User: The target is a zinc ribbon domain-containing protein from Bacillus.

Target sequence: MKTCAYCGSELASNYCSYCEMNLKPDDILENGQRKKHTLSYEPDPADIYKSTPELLKSKTIELIFLLKYARKYRSDVYNGRVNIYRAKQAGQSNEQLEQFQQDSYKEYEKATRKVWVIENIIADRIGYIPEEINDKFLFAYLNKIEKKQGKLMMMKSRS

Starting nanobody: EVQLVESGGGLVQTGDSLRLSCAASGSLDGVFAMAWFRQAPGKQRELVARVFDLGSTSYADFAKVRFTISRDTAKQTVYLQMSSLRPEDTAVYYCAVLTSYATYWGQGTQVTVSS

Modelled complex:
């Protein structure tokens, strides 16, 4: 029995009369099931490269992982430039060191803007920007998602 | 626990082009950039070019015109396209993976440019 992912109404087509909308294939489920928001795989850290339109398509839990990754990347770029210049740059001139620092700061700016993009998408969805995304925060979020597998959207029979 | 495999080095003549490749594997957590360094006999290792994960690049002055760094992030592979090679470009070229904790190095590939 095909049902609307939003209201649980039985469907004869891709149009839900209760919601007054045409449903995408992903929004047509069965037997009052709810759309799953559980995470099958931790996102690839490289997904922080995605454009804003692509990031808008990501699940909120995926964006929370990507925010953690993007914040770490921003920090790594900032901190890593010092390691390169101090440990390995024998023979480099002072002008070259300034250029390398300037180029690293350009990447830091790009990373910072990516962090802001992800933060603002999350805030649009959940009403705030998480300040610390540690393992405790992620574990709690994942547990809530698993527990919210949800009751089936089934109307009790009239007896 | 990062492994780097360089290829593409060799003996070439002045004016030739050469493309170096480096494939990274293993645990790549915390990588923010890949780079090429070189070390000529009797000289210290020097940065040639660097590419960040979000695409910014930087080059040493000697490399700005003649060399191009690029990256295939899906394959975790970095390339160095070298053109108009000169005898002073003769060196061992090292691939590097840059993290906030450490720099991981390949074994190096020899590039020799004859006059």
């Amino acid at each position: 029995m095909k049902t609307c992912a939003y209201c649980g109404s039985e469907l004869a087509s891709n149009y839900c009369s209760y919601c007054e909308m045409n449903l995408k294939p992903d929004d047509i489920l069965e037997n009052g099931q709810r759309k799953k928001h559980t995470l099958s795989y931790e996102p690839d850290p490289a997904d922080i490269y995605k454009s804003t339109p692509e990031l808008l398509k990501s699940k909120t839990i995926e964006l929370i992982f990507l925010l953690k990754y993007a914040r770490k990347y921003r920090s790594d770029v900032y901190n890593g430039r010092v390691n390169i210049y101090r440990a390995k740059q024998a023979g480099q001139s002072n002008e070259q060191l300034e250029q390398f620092q300037q180029d690293s700061y350009k990447e830091y700016e790009k990373a910072t803007r990516k962090v802001w993009v992800i933060e603002n998408i999350i805030a649009d969805r959940i009403g705030y920007i998480p300040e610390e995304i540690n393992d405790k925060f992620l574990f709690a979020y994942l547990n809530k998602i698993e527990k919210k597998q949800g009751k089936l959207m089934m109307m009790k029979s009239r007896s | 626990e990062v492994q780097l495999v360089e290829s593409g080095g060799g003996l070439v003549q002045t004016g030739d082009s050469l493309r170096l490749s480096c494939a990274a594997s293993g645990s790549l957590d915390g990588v923010f950039a890949m780079a090429w360094f070189r070390q000529a006999p009797g000289k210290q290792r020097e940065l040639v070019a660097r590419v960040f994960d979000l695409g910014s690049t930087s080059y040493a002055d000697f490399a700005k015109v003649r060399f191009t760094i690029s990256r295939d992030t899906a394959k975790q592979t970095v390339y160095l396209q070298m053109s108009s090679l000169r005898p002073e470009d003769t060196a061992v070229y090292y691939c590097a993976v840059l993290t906030s904790y450490a720099t991981y190095w390949g074994q190096g590939t020899q590039v020799t440019v004859s006059s």

Model: All structures and binding effects discussed here are predictions, not measurements.

User: Numbering each chain sequentially, with no antibody scheme, what does the binder edit F32T/S58L do?

Model: It is predicted to weaken binding greatly. In the starting binder, F32 in CDR1 lies against target Y73, D76, V77 and G80, and S58 in CDR2 meets target D103. The variant has no reliable pose, so lost packing at 32 is only a possible cause. The starting design remains the template for further edits.

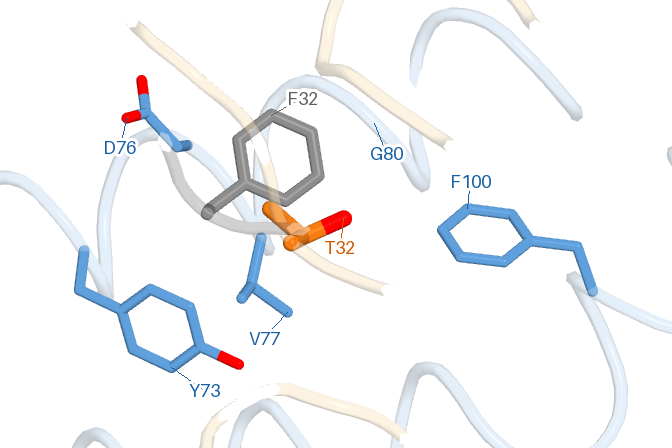
F32T is shown near target Y73, D76, V77 and G80, with the old side chain gray, the new one orange and target residues blue. Each close-up shows one of several predicted models, with close polar atoms joined by dashes; the text goes by what most predictions agree on, which may be fewer bonds.

User: What about F52Q?

Model: This variant is predicted to bind much more weakly, so the template stays. Binder F52 in CDR2 rests on target S104 and E107. With glutamine, the binder cannot be placed confidently, which suggests that a flexible amide is a poor substitute for the ring's broad surface.

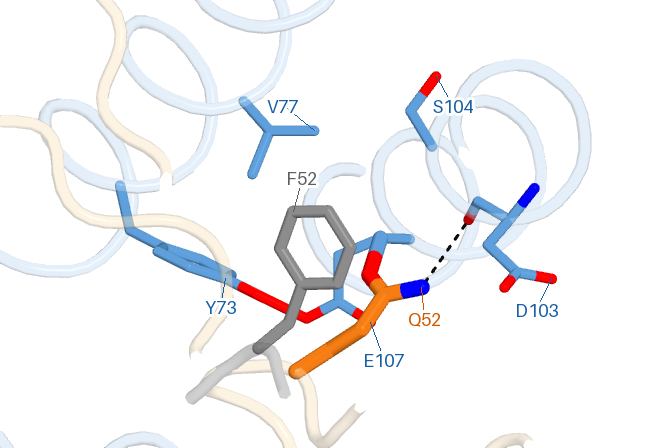
F52Q is shown with target Y73, D103, S104 and E107.

User: How does F32Y/L54D fare?

Model: It is computed to be highly unfavorable and is dropped. Binder L54 in CDR2 sits among target Y49, Y73, K110 and A111, with backbone hydrogen bonds to Y73 and E107. Aspartate would bring a negative charge near that glutamate, while tyrosine adds a hydroxyl at 32. No dependable pose emerges, and either edit could be responsible.

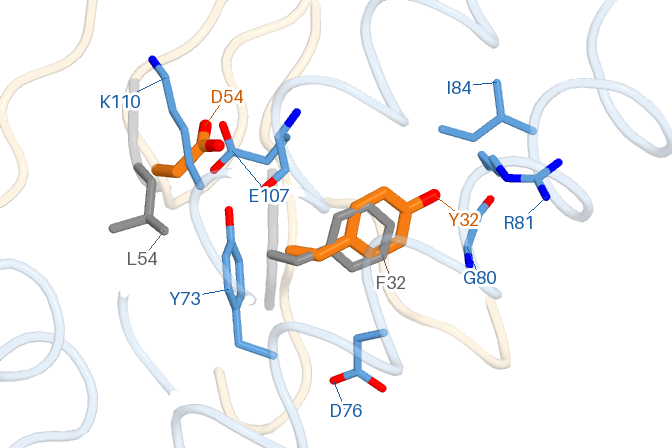
F32Y/L54D is laid onto the earlier pose, beside target Y73, D76, E107 and K110.

User: And G30R/S100M?

Model: The pair is predicted to weaken binding sharply and is not kept. Binder G30 only grazes target K72 and D76, while S100 in CDR3 hydrogen-bonds to target D76 and, through its backbone, N83. Methionine lacks serine's hydroxyl, and arginine might be repelled by target K72, but without a trustworthy pose both explanations are guesses.

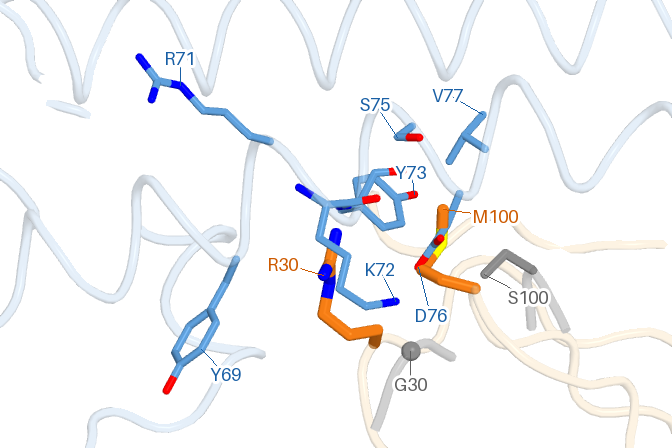
G30R/S100M is overlaid on the earlier pose, near target K72, Y73 and D76.

User: What happens with F52Y/L54I?

Model: The variant is predicted to bind far more weakly, leaving the template unchanged. Binder F52 and L54 together cover target Y49, Y73, S104, E107, K110 and A111, whereas the new contacts cannot be assigned with confidence. The added hydroxyl or isoleucine's branch near the backbone may fit poorly; this trial cannot separate them.

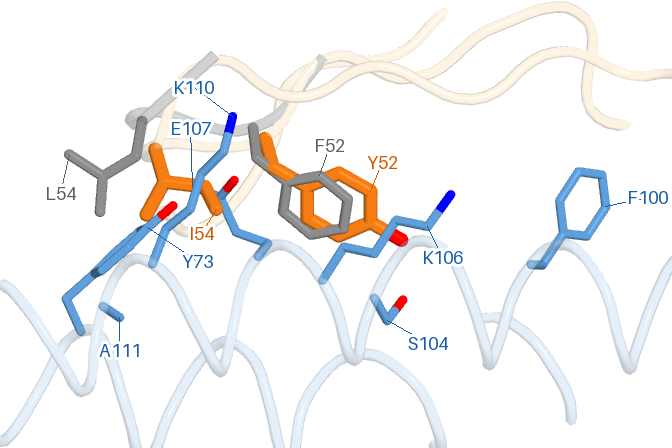
F52Y/L54I is superimposed on the earlier pose, with target Y73, S104, E107 and K110.

User: What does D53L do?

Model: It is predicted to strengthen binding. Binder D53 in CDR2 lies against target Y49 and Y73 and makes backbone hydrogen bonds to both. Leucine instead contacts target A46, I48 and Y73, with backbone bonds to Y73 and E107, and its neighbor L54 now reaches target K114. The largely nonpolar patch probably suits leucine better than a carboxylate, which is costly to strip of water. D53L enters the template.

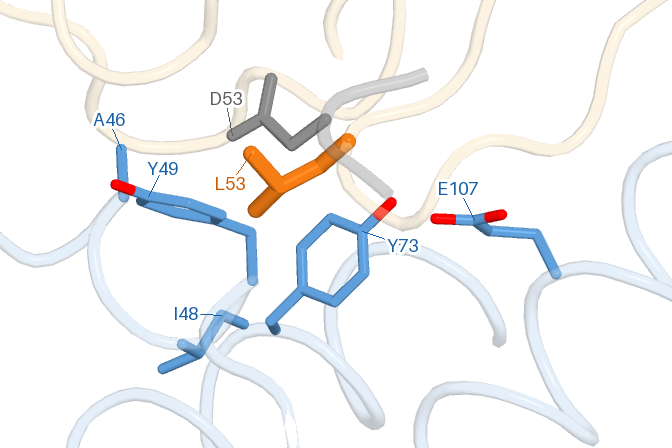
D53L appears among target A46, I48, Y49, Y73 and E107.

User: How about F32L?

Model: The edit is computed to be favorable and is carried forward. In the current template, binder F32 touches target Y73, G80 and F100. Leucine keeps the packing and backbone hydrogen bond with Y73 and trades the others for target D76. The smaller side chain may fit this helix better, although binder D29 loses a salt bridge with target K72.

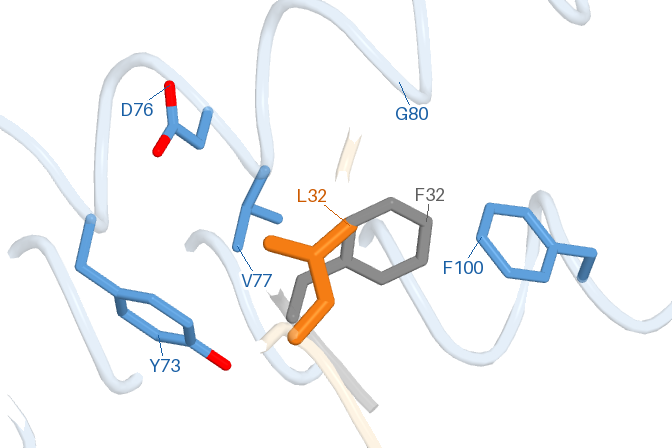
F32L is drawn with target Y73, D76, G80 and F100.

User: What is the effect of F52R?

Model: It is predicted to weaken binding severely, and the template keeps F52. That ring contacts target F100, D103, S104 and E107. Arginine might seem suited to the acidic residues, yet it yields no credible pose. As with glutamine, the likely lesson is that ring packing matters more here than polar pairing.

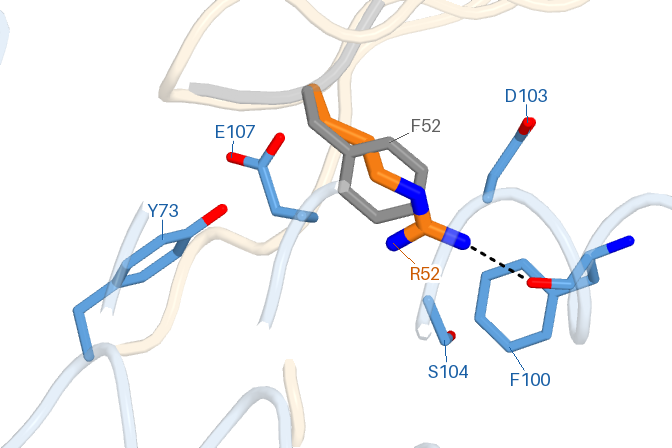
F52R is shown beside target F100, D103, S104 and E107.

User: And L54M?

Model: This variant is predicted to bind more weakly, so L54 stays. Methionine touches the same target residues, I48, Y73, E107, K110, A111 and K114, and keeps the backbone bond to E107. Binder L53 does lose contact with target A46, hinting that leucine's shape seats the loop better, but the contacts explain little else.

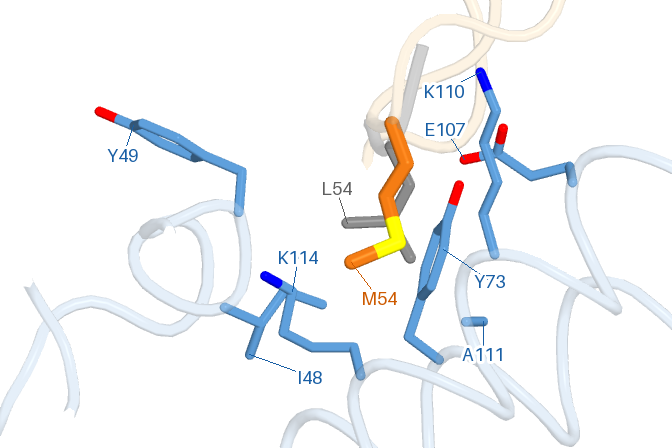
L54M appears among target I48, Y73, E107, K110, A111 and K114.

User: What does G55A change?

Model: It is computed to be about neutral. Glycine and alanine alike only brush target E107 and K110, so the added methyl seems to find little to do. The template retains G55.

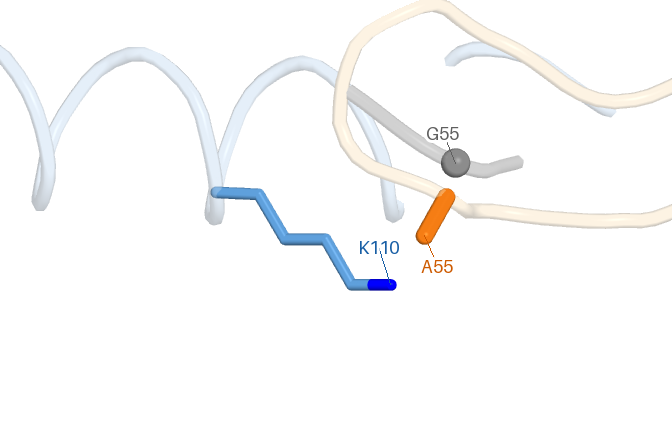
G55A is drawn next to target K110.

User: How does S56T/T57L fare?

Model: The variant is predicted to bind more tightly and becomes the template. Like serine, binder T56 hydrogen-bonds to target E107 through both side chain and backbone, and it adds packing against target D103 and K106. Binder position 57 hardly meets target D103 before or after. Threonine's extra methyl is a plausible source of the gain, though neither edit is tested alone.

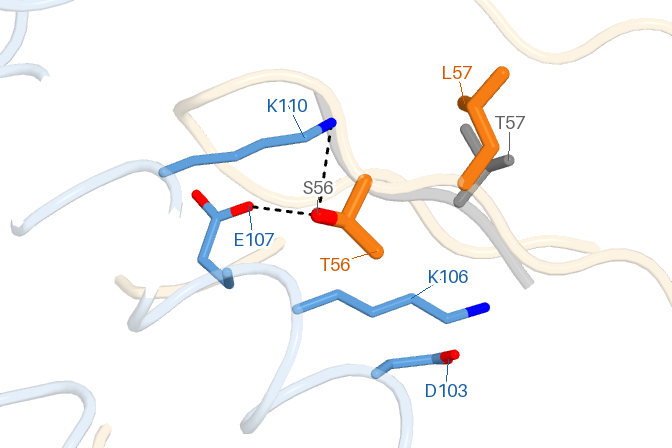
S56T/T57L is shown with target D103, K106, E107 and K110.

User: What about F52I/S58E?

Model: This pair is computed to be strongly unfavorable and is discarded. Binder F52 lies on target F100, D103 and E107, while S58 skims target Q99 and D103. The variant's pose is uncertain; removing the ring and placing glutamate near an aspartate could each contribute.

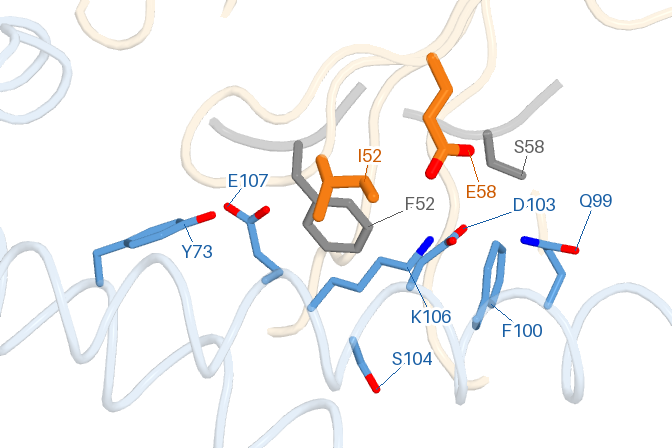
F52I/S58E appears near target Q99, F100, D103 and E107.

User: And L53M/L54V?

Model: Together they are predicted to weaken binding. Binder position 53 loses target I48, and the shorter valine at 54 no longer reaches target Y49 or K114. New hydrogen bonds appear, including one from binder T73 to target Y49, but apparently do not repay the lost packing. The template keeps both leucines.

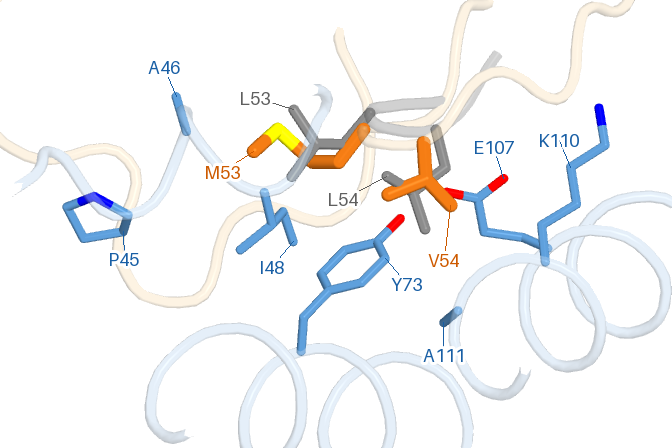
L53M/L54V is drawn with target A46, I48, Y73, E107 and A111.

User: What comes of L32F/T56S?

Model: The variant is predicted to bind much more weakly, so the template stands. Binder L32 contacts target Y73, D76 and V77, whereas phenylalanine meets Y73, V82 and F100 and loses the backbone bond to Y73. Serine at 56 still bonds to target E107 but gives up D103 and K106. Both reversions may contribute, in unknown shares.

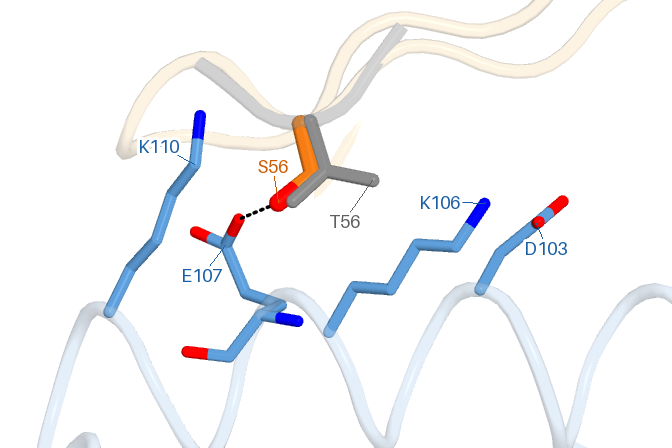
T56S is shown beside target D103, K106, E107 and K110.

User: How about T56Y/S58H?

Model: It is computed to be unfavorable and is set aside. Tyrosine at 56 lies against target D103, K106 and K110 and keeps the backbone bond to E107, but loses threonine's side-chain bond and packing there. Histidine at 58 meets target Q99 and D103 more fully than serine does. The lost contact with target E107 may outweigh these additions.

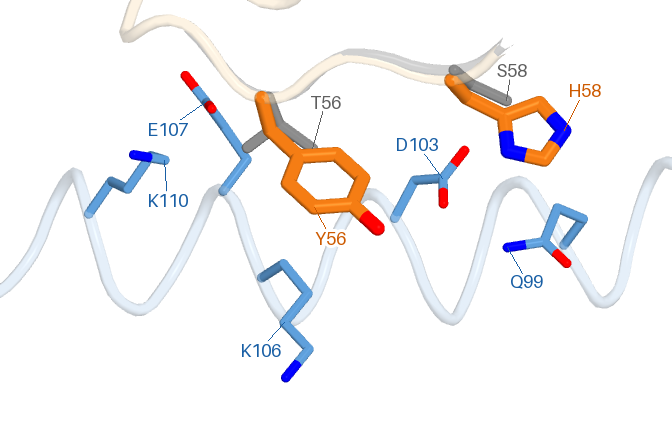
T56Y/S58H appears with target Q99, D103, K106, E107 and K110.

User: What does F52Y/T103I do?

Model: It is predicted to strengthen binding, and both edits join the template. Binder T103 in CDR3 has no consistent target contact, but isoleucine nestles against target Q96, L97 and F100. The pose shifts, bringing binder A33 and A35 onto target F100 and binder F37 onto target Q96. The ring at 52 leaves target F100 and D103 for S104 while keeping E107, and binder R50 loses its salt bridge to target D103. The new nonpolar packing may drive the gain, but the edits are not separated, and F52Y's opposite outcome alongside L54I suggests that context matters.

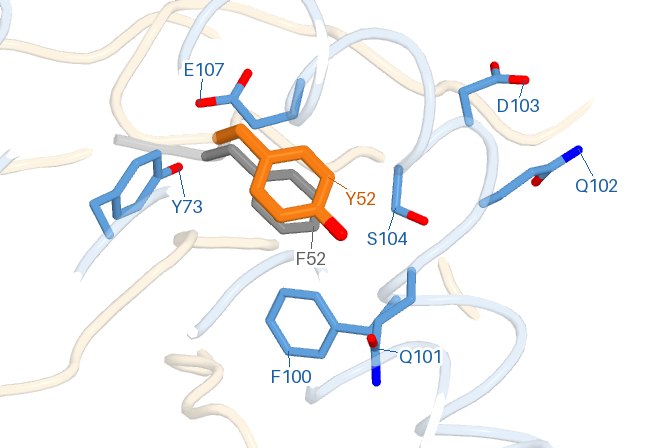
F52Y is drawn among target F100, D103, S104 and E107.

User: And V31I/L32N?

Model: This variant is predicted to bind about as tightly as the template, which stays. Binder position 31 loses its faint contact with target Y73. Asparagine at 32 keeps the packing and backbone bond with Y73 but leaves target D76 and V77, and binder S100 loses its bond to target N83. The contacts do not explain why these losses cost so little.

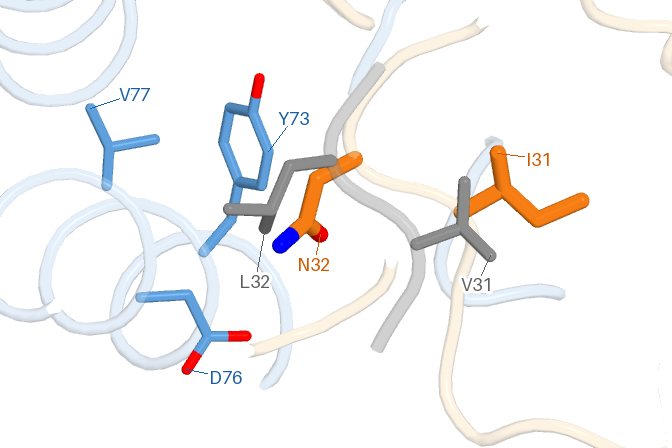
V31I/L32N is shown near target Y73, D76 and V77.

User: What happens with L98P?

Model: It is predicted to weaken binding and is not adopted. Binder L98 in CDR3 rests on target F100 and Q101, while proline makes no lasting contact. The pose moves, and binder A33 and A35 also leave target F100, although binder L47 reaches it. Leucine probably supports this cluster, and proline's constrained backbone may disturb it further.

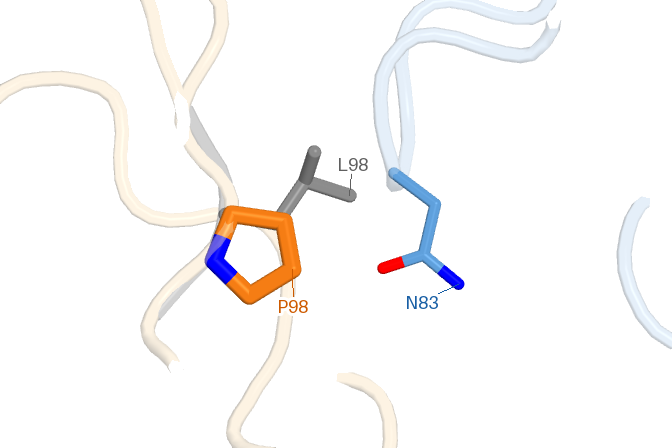
L98P is shown with target N83, the old binder laid onto the new pose.

User: Which design is best overall, and what does this target want from a binder?

Model: The best carries F32L/F52Y/D53L/S56T/T57L/T103I. It is predicted to bind far more tightly than the start, with a confidently modelled interface.

Final sequence: EVQLVESGGGLVQTGDSLRLSCAASGSLDGVLAMAWFRQAPGKQRELVARVYLLGTLSYADFAKVRFTISRDTAKQTVYLQMSSLRPEDTAVYYCAVLTSYAIYWGQGTQVTVSS

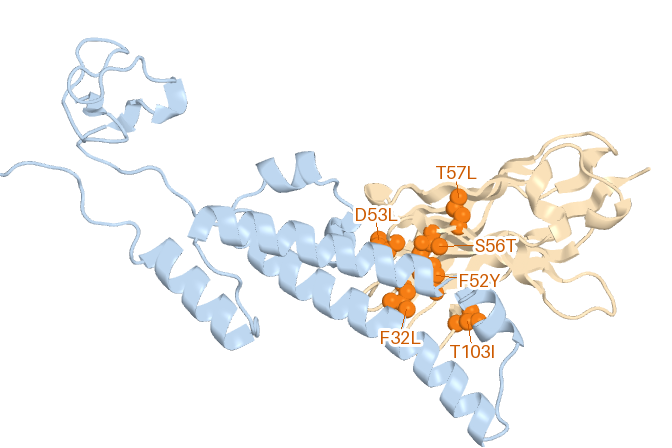
The whole final complex has the target in pale blue, the binder in pale orange and side chains that differ from the start as orange spheres.

The predictions favor a CDR2 with an aromatic ring at 52 against target S104 and E107, and leucines at 53 and 54 covering the patch around target A46, I48, Y73 and A111. Threonine at 56 appears to suit target E107, combining hydrogen bonds with compact packing. Binder position 32 prefers leucine to phenylalanine against target Y73, though asparagine is tolerated alongside V31I. Around target F100, the predictions favor nonpolar side chains, with binder L98 and I103 joined by A33, A35 and F37.

They argue against glutamine or arginine at 52, aspartate at 53, methionine at 54 and proline at 98. Every other replacement of binder L54 is also computed to be unfavorable, as are the trials with larger residues at 58, though these all come paired with another edit.